# Side-chain replacements in a minibinder against a Marinomonas acetyltransferase

A histidine sits on one helix of the target, a GCN5-related N-acetyltransferase from Marinomonas, offering a ring that can both pack against nonpolar groups and form hydrogen bonds. The starting design, a 75-residue minibinder, laid its three-stranded sheet against this helix and the target's nearby C-terminal tail.

Target sequence: MITWHCQAFSELANYTLYDLLKLRSDVFVVEQNCVFPDMDNLDTLPNTRHLFALQNNKVVAYVRLLAKGDCYPDHSSIGRVVVAQESRKDKLGHVLMTNAIKETLNLWPDSPIKIGAQSHLERFYQSHGFITVSEPYMEDGIEHYLMTRETEVSL

Starting binder sequence: SEEEIEEAAERVTEFLRRNKDLIKELFAKQGKRLLSVAVGIDDNGDILIFFFYRDLATGRVDFELLTIKKSEYLN

Structure prediction before any mutation:
């Protein structure tokens, strides 16, 4: 059974914090072979929320939610989107993003969402209501788009 | 094929768009205000439909998921 949790930094148990950061590091730095400072001081801001899924007491999916003003002046943000390699089946990535949007809207109901998305995931984010608003740009050797999502999205 | 899956997802999206007012009414009967609908395709080729709504009794945003298996729309 998968359970969903959304906690401020100060609410995280030590072992949970370690598991979240290990998952981010294993995927972004090790698996994607990308050298960058993953732990960027945004994790500890008072309004930041760590949204994660537990299965068998292990973190299997994670996302970081940032309040308006903490990353973008006029938008909240969703970042560090990751699913554990052994759990990348079926719908978990879509359910993770759906929970991220749900939690973001409940936390900050008047704030649209902005993300820096890897370009190969553009269609994935579009399926969740995001719209590309920039030209492609390179970050950490990977092509990105800026994308935004309004609080309500028409079909 | 991947093209066939994407075409099926587009047909689902158009069906939802054509029936938007009926879907809103069905949610409203349950005390829910429909906010948006997302359509995705998972790694198995299953079509995922996420209905985002506001529960009018609690004011909270939540969602419902409907899955259409690949075997149900191909072959």
């Amino acid at each position: 059974m998968i359970t969903w949790h959304c906690q401020a930094f100060s609410e995280l148990a030590n072992y949970t914090l370690y598991d979240l950061l290990k998952l981010r590091s294993d995927v972004f730095v090790v698996e994607q072979n990308c050298v960058f400072p993953d732990m960027d001081n945004l994790d500890t801001l008072p309004n930041t929320r760590h949204l994660f899924a537990l299965q068998n007491n292990k973190v299997v999916a994670y996302v970081r939610l940032l309040a308006k003003g903490d990353c973008y002046p006029d938008h909240s943000s969703i970042g560090r989107v990751v699913v554990a390699q052994e759990s990348r089946k079926d719908k978990l990535g879509h359910v993770l993003m759906t929970n991220a949007i749900k939690e973001t809207l409940n936390l900050w109901p008047d704030s649209p969402i902005k993300i820096g998305a890897q370009s190969h995931l553009e269609r994935f984010y579009q399926s969740h209501g995001f719209i590309t608003v920039s030209e492609p740009y390179m970050e950490d050797g990977i092509e990105h788009y800026l994308m935004t999502r309004e609080t309500e999205v028409s079909l | 094929s991947e093209e066939e899956i994407e075409e099926a997802a587009e047909r689902v999206t158009e069906f939802l768009r054509r029936n938007k007012d009926l879907i809103k009414e069905l949610f409203a009967k349950q005390g829910k205000r429909l906010l948006s609908v997302a359509v995705g395709i998972d790694d198995n080729g299953d079509i995922l439909i996420f209905f985002f709504y506001r529960d009018l009794a609690t004011g909270r945003v939540d969602f419902e998921l409907l899955t259409i298996k690949k075997s149900e729309y191909l072959n």

All structures and effects on binding described here were computed by a structure prediction model, and none was measured in a laboratory. Each step made one replacement in the incumbent, the best binder up to that point. Residues numbered up to 75 below belong to the binder, and higher numbers to the target.

Step 1. Tyrosine went in place of Phe63, which lay on the binder's third strand against the target's Thr98, Asn99 and Lys102. Predicted binding hardly changed, and the starting design remained the incumbent. Tyrosine kept all three contacts and added a hydrogen bond to Asn99, which may only have repaid the cost of taking its hydroxyl out of water.

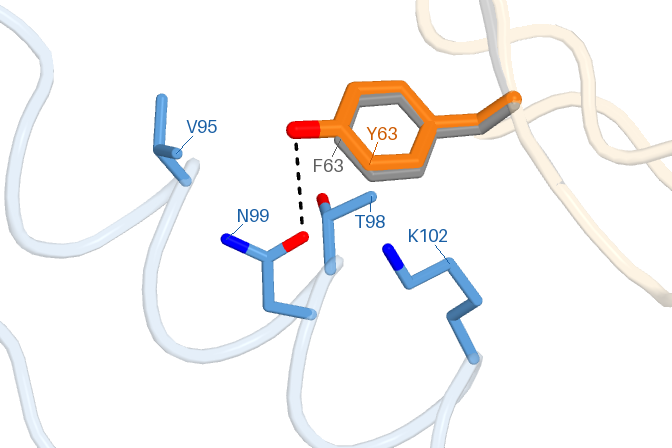
Tyrosine (orange) in place of Phe63 (gray), with the target's Val95, Thr98, Asn99 and Lys102 in blue. These views use one predicted model apiece and draw its polar contacts as dashes; only those that persist from model to model count as bonds in the text.

Step 2. Asparagine was tried in place of Asp62, a third-strand residue that only grazed the target's Lys102. The predicted effect was neutral, so aspartate stayed. The amide was just as peripheral, suggesting that charge mattered little here. Elsewhere, the binder's Arg17 lost its hydrogen bond to the backbone of Leu155 at no evident cost.

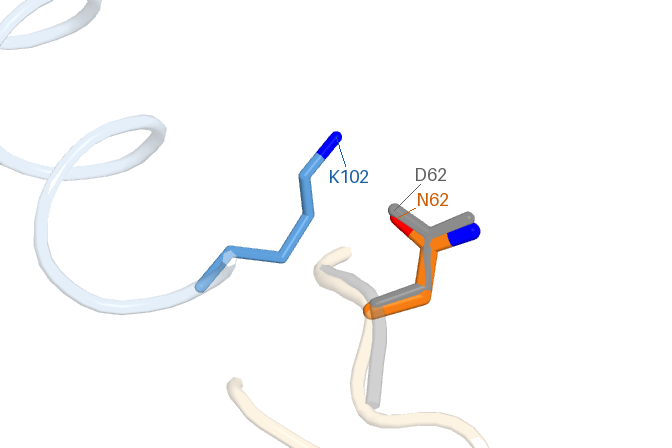
Asparagine in place of Asp62, near the target's Lys102.

Step 3. On the first strand, asparagine was put in place of Ala38, whose methyl group scarcely reached the target's Ser127 and His128. The modelled interaction got stronger, and this variant became the incumbent. Asn38 rested against His128 and hydrogen-bonded to Arg149. A longer, polar side chain probably bridged a gap to these polar partners that alanine could not span.

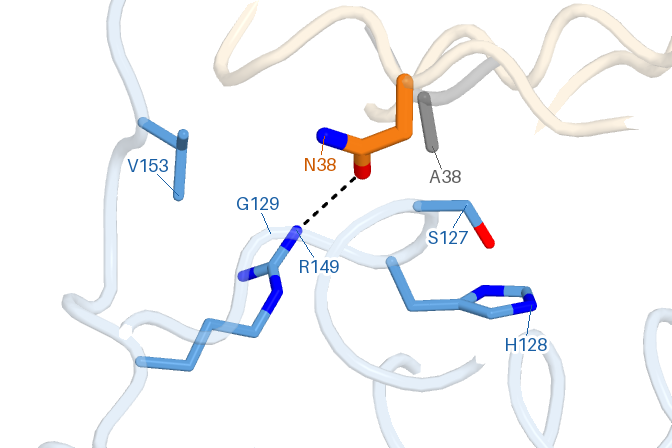
Asparagine in place of Ala38, with the target's Ser127, His128, Gly129, Arg149 and Val153.

Step 4. Asparagine went in place of Asp42, a loop residue leaning on the target's Lys91. This was predicted to diminish binding and was dropped. The new side chain lay against Asp90 instead, so losing the contact with Lys91 may have been the cost.

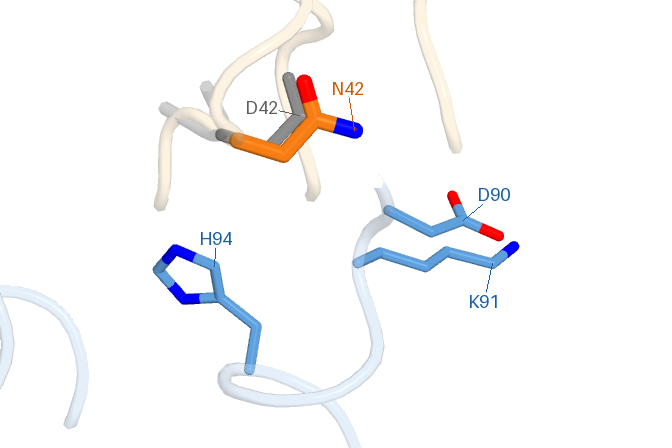
Asparagine in place of Asp42, with the target's Asp90, Lys91 and His94.

Step 5. In the binder's first helix, aspartate was tried in place of Glu6, which formed a salt bridge with the target's Arg123. The modelled interaction held steady, and the incumbent stood. Aspartate made the same bridge, so the pairing apparently tolerated a side chain one carbon shorter.

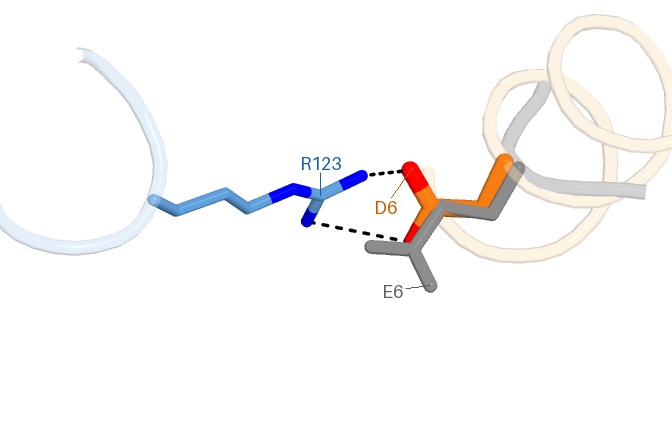
Aspartate in place of Glu6, with the target's Arg123.

Step 6. Phenylalanine was put in place of Leu48, a second-strand residue nestled against the target's Lys91 and His94. The predicted effect was negative, and leucine was retained. The ring touched Lys91 but not His94, and the binder's Asn38 lost its hydrogen bond to Arg149. A flat, rigid ring probably fitted this space less well than branched leucine.

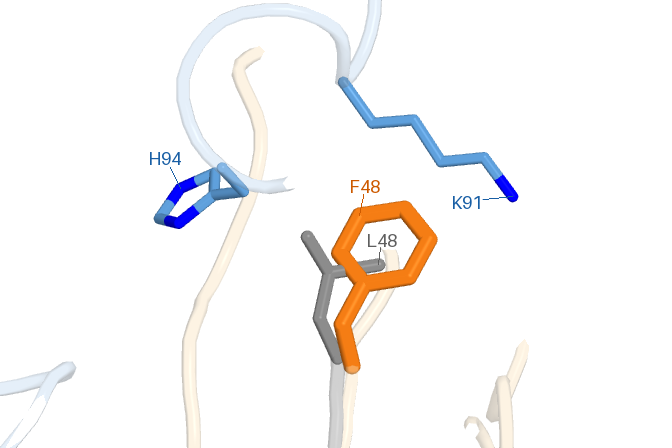
Phenylalanine in place of Leu48, with the target's Lys91 and His94.

Step 7. Tryptophan went in place of Leu48, again altering the residue that met the target's Lys91 and His94. The modelled interaction got weaker, leaving the incumbent unchanged. Tryptophan also missed His94, and the binder's Leu65 came away from Lys91. Both aromatic replacements thus gave up the histidine, which suggests that shape counted for more than added nonpolar surface.

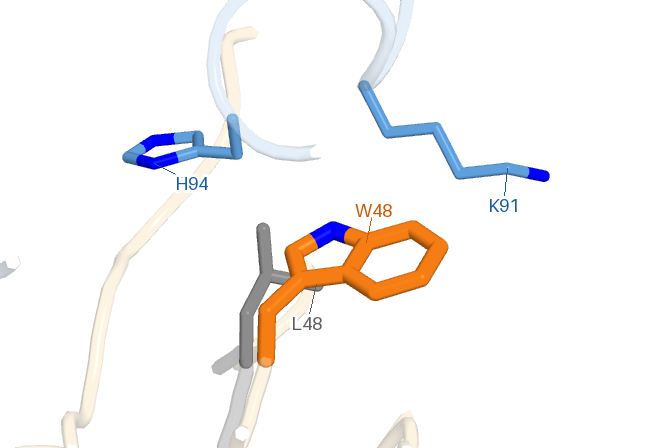
Tryptophan in place of Leu48, with the target's Lys91 and His94.

Step 8. Alanine was tried in place of Glu7, a first-helix residue with no lasting contact with the target. Predicted binding stayed level, and the replacement was not kept. Alanine made no stable contact either, and since both residues suit a helix, there was probably little to change.

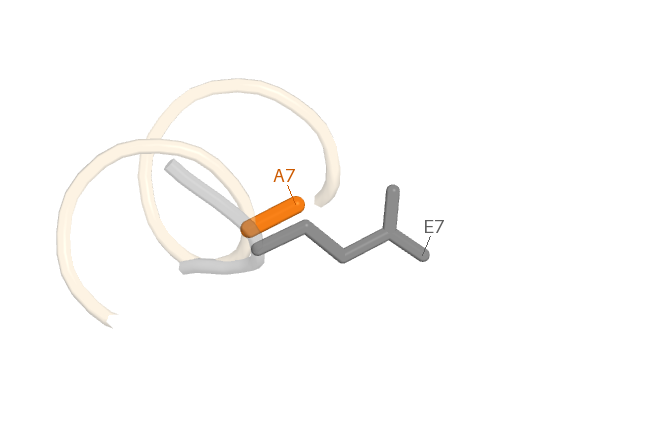
Alanine in place of Glu7, with no target residue near enough to draw.

Step 9. On the third strand, asparagine went in place of Val61, which packed against the target's Lys102, Leu105 and Asn106 and hydrogen-bonded to Asn106 through its backbone. The replacement was predicted to diminish binding and was discarded. Asn61 kept that bond and added one to the backbone of Leu105, but all the packing at this position disappeared, as did the bond from Asn38 to Arg149. The new polar contact apparently could not compensate for valine's nonpolar fit.

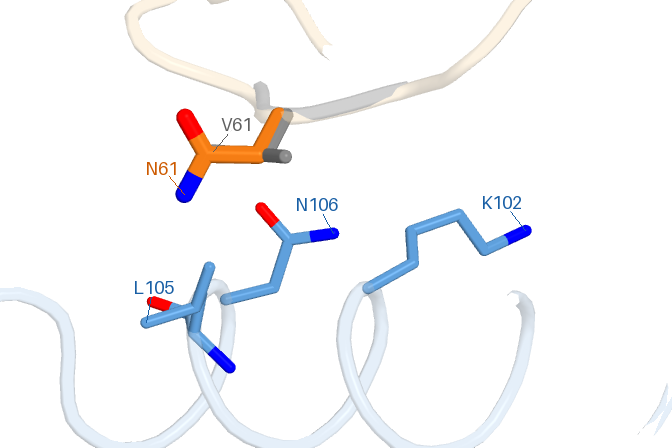
Asparagine in place of Val61, with the target's Lys102, Leu105 and Asn106.

Step 10. Histidine was put in place of Leu65, which reached from the third strand to the target's Lys91. A weaker modelled interaction followed, so leucine stayed. Histidine merely brushed the lysine. Lysine carries a long hydrocarbon stem beneath its charge, and leucine probably covered that stem better than a polar ring could.

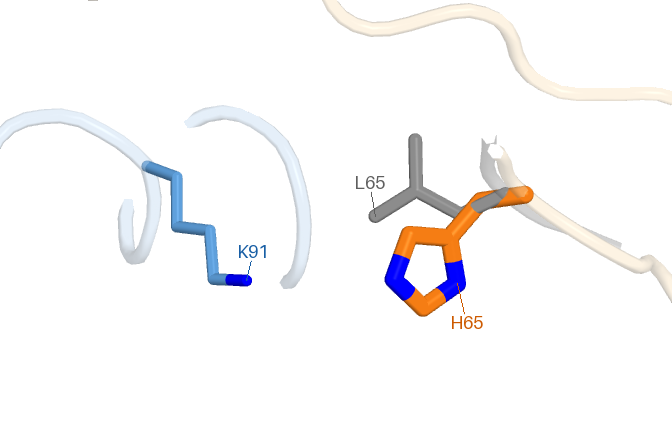
Histidine in place of Leu65, with the target's Lys91.

Step 11. Leucine went in place of Glu6, the helical residue paired with the target's Arg123. Predicted binding was essentially unaltered, and the incumbent remained. Leucine could form no salt bridge and made only glancing contact with the arginine, implying that the bridge had contributed little.

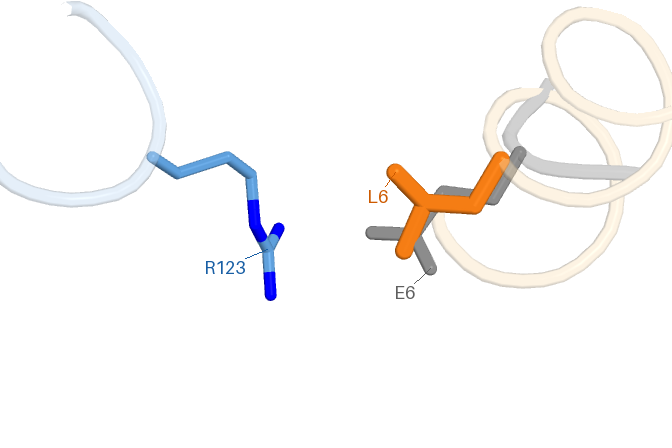
Leucine in place of Glu6, with the target's Arg123.

Step 12. Tyrosine was tried in place of Phe50, a second-strand residue set among the target's His94, Thr98 and His128. The predicted effect was negative, and phenylalanine was kept. Tyrosine held Thr98 and His128 but lost His94, while the binder's Phe63 parted from Asn99 and its Leu65 from Lys91. Making room for the hydroxyl may have shifted the sheet against the helix.

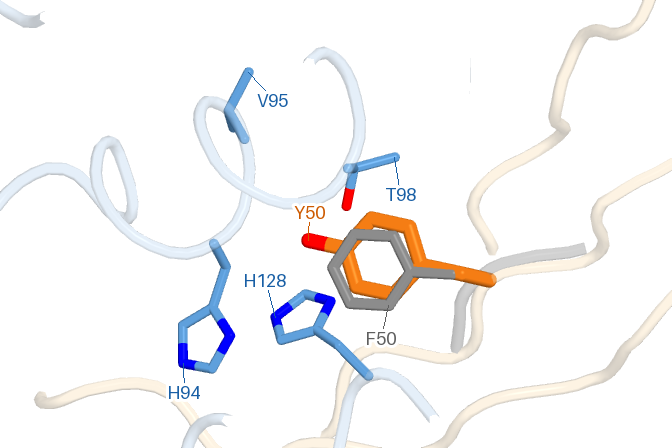
Tyrosine in place of Phe50, with the target's His94, Val95, Thr98 and His128.

Step 13. Glutamine was put in place of Glu6, the salt-bridge partner of the target's Arg123. The modelled interaction was about as strong as before, so glutamate stayed. Glutamine found no consistent partner on the target. With acidic, nonpolar and neutral polar residues all faring alike, this position appeared to carry little of the interface.

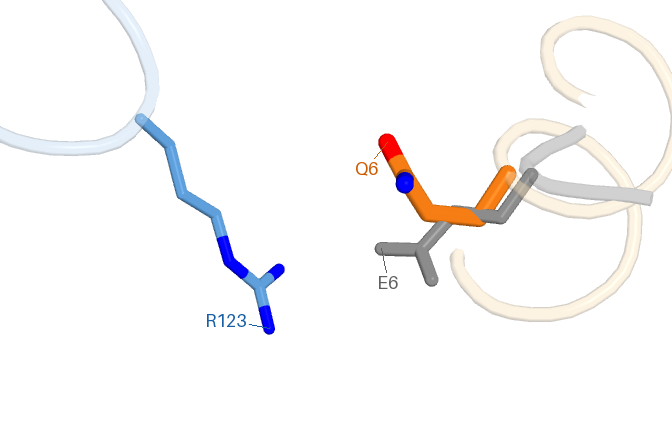
Glutamine in place of Glu6, with the target's Arg123.

Step 14. In the loop after the first strand, proline went in place of Gly40, which only skimmed the target's Ser127. This was predicted to boost binding, and Pro40 joined Asn38 in a new incumbent. The proline ring settled against His94, the binder's Phe50 gained contact with Val95, and Asn38 switched its hydrogen bond from Arg149 to the backbone of His128. The added packing probably helped, and proline may also have stiffened the loop.

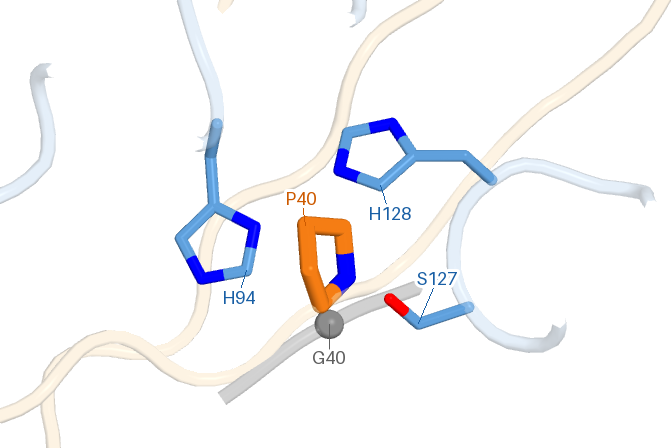
Proline in place of Gly40, with the target's His94, Ser127 and His128.

Step 15. Tyrosine in place of Phe63 was tried on this incumbent, where the ring still lay against the target's Thr98, Asn99 and Lys102. The predicted effect was negligible, and phenylalanine stayed. As in step 1, the packing survived and a hydrogen bond to Asn99 appeared, presumably worth about as much as the bonds to water it displaced.

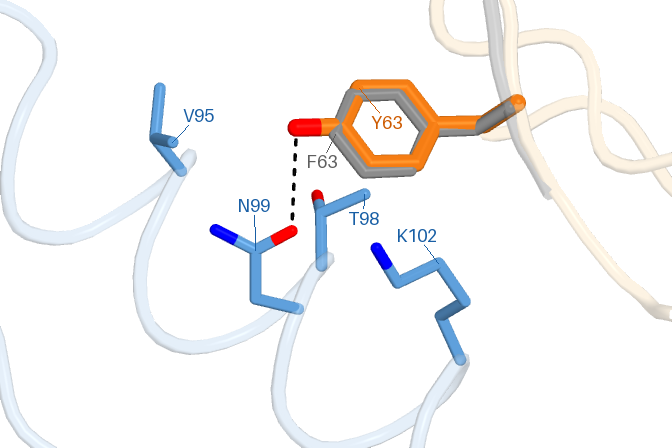
Tyrosine in place of Phe63, with the target's Val95, Thr98, Asn99 and Lys102.

Step 16. Threonine went in place of Asp42, the loop residue resting on the target's Lys91. Modelled binding was comparable, and the incumbent was retained. Threonine preserved the contact with Lys91 that asparagine had lost in step 4. Both are uncharged, so the contact may have mattered more than the charge, although the two were tried on different incumbents.

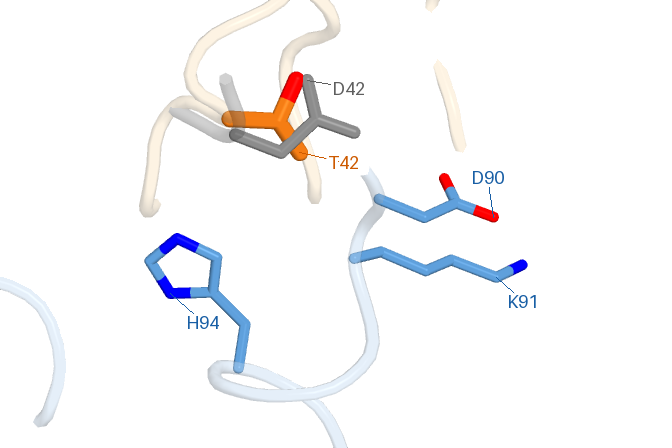
Threonine in place of Asp42, with the target's Asp90, Lys91 and His94.

Step 17. Tyrosine was put in place of Asp43, a loop residue in faint contact with the target's Arg88. No real change in binding was predicted, and aspartate remained. Despite its size, tyrosine only grazed Arg88 and Asp90, probably because this position lay at the rim of the interface.

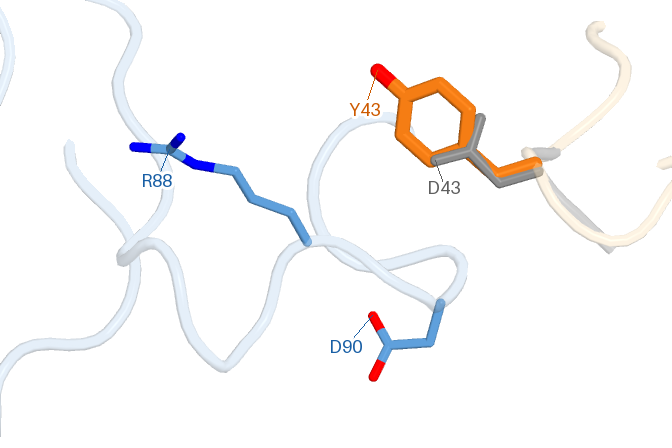
Tyrosine in place of Asp43, with the target's Arg88 and Asp90.

Step 18. On the second strand, leucine went in place of Phe52, whose ring pressed against the target's Thr98, Ile101 and Lys102. The modelled interaction got stronger, and the replacement was kept. Leucine itself retained only Lys102, but the binder's Phe50 picked up contact with His128, and Asn38 moved its hydrogen bond from the His128 backbone back to Arg149. The smaller side chain may have let its neighbours settle, though the contacts alone do not fully explain the gain.

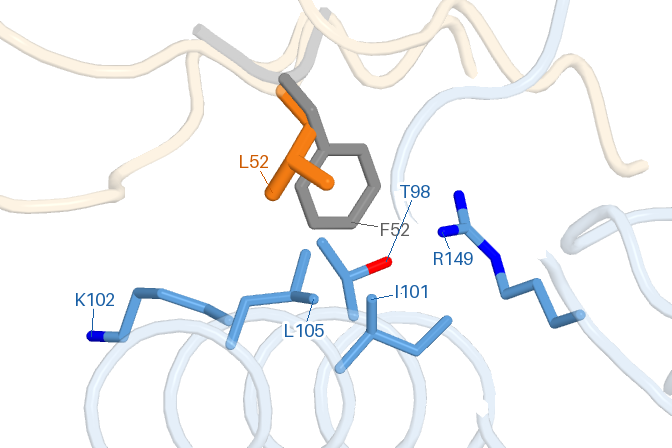
Leucine in place of Phe52, with the target's Thr98, Ile101, Lys102, Leu105 and Arg149.

The best design overall carried asparagine in place of Ala38, proline in place of Gly40 and leucine in place of Phe52. Its modelled interaction was far stronger than that of the starting design, and its interface was predicted with confidence.

Final binder sequence: SEEEIEEAAERVTEFLRRNKDLIKELFAKQGKRLLSVNVPIDDNGDILIFFLYRDLATGRVDFELLTIKKSEYLN

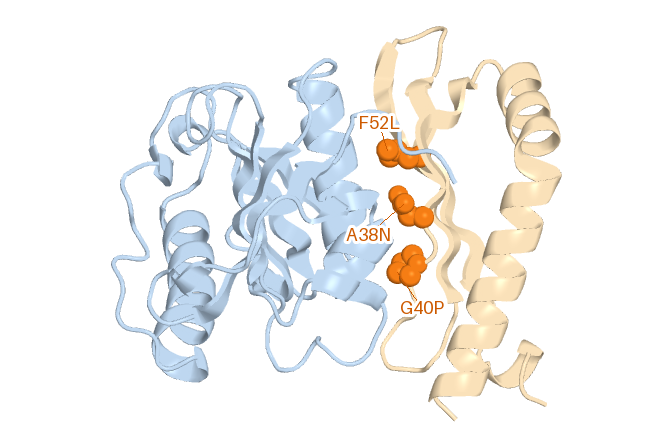
The final complex, with the target in pale blue, the binder in pale orange and the side chains that differ from the start as orange spheres.

Against this target, the predictions favored close nonpolar packing along the helix from Lys91 to Asn106. The target's His94 was best surrounded by proline at binder position 40, leucine at 48 and phenylalanine at 50, and every replacement that lost contact with it was predicted to diminish binding. Along the same helix, the preferred residues were leucine at 52, valine at 61, leucine at 65, and either phenylalanine or tyrosine at 63. Among polar residues, the predictions favored asparagine at 38, within reach of the target's His128 and Arg149, and aspartate or threonine at 42, against Lys91.

They disfavored aromatic bulk at 48 and 52, a hydroxyl on the ring at 50, asparagine at 42, and the polar replacements tried at 61 and 65. Binder positions 6, 7, 43 and 62 were indifferent to the changes made there. An added hydrogen bond accompanied a predicted gain only when new packing came with it.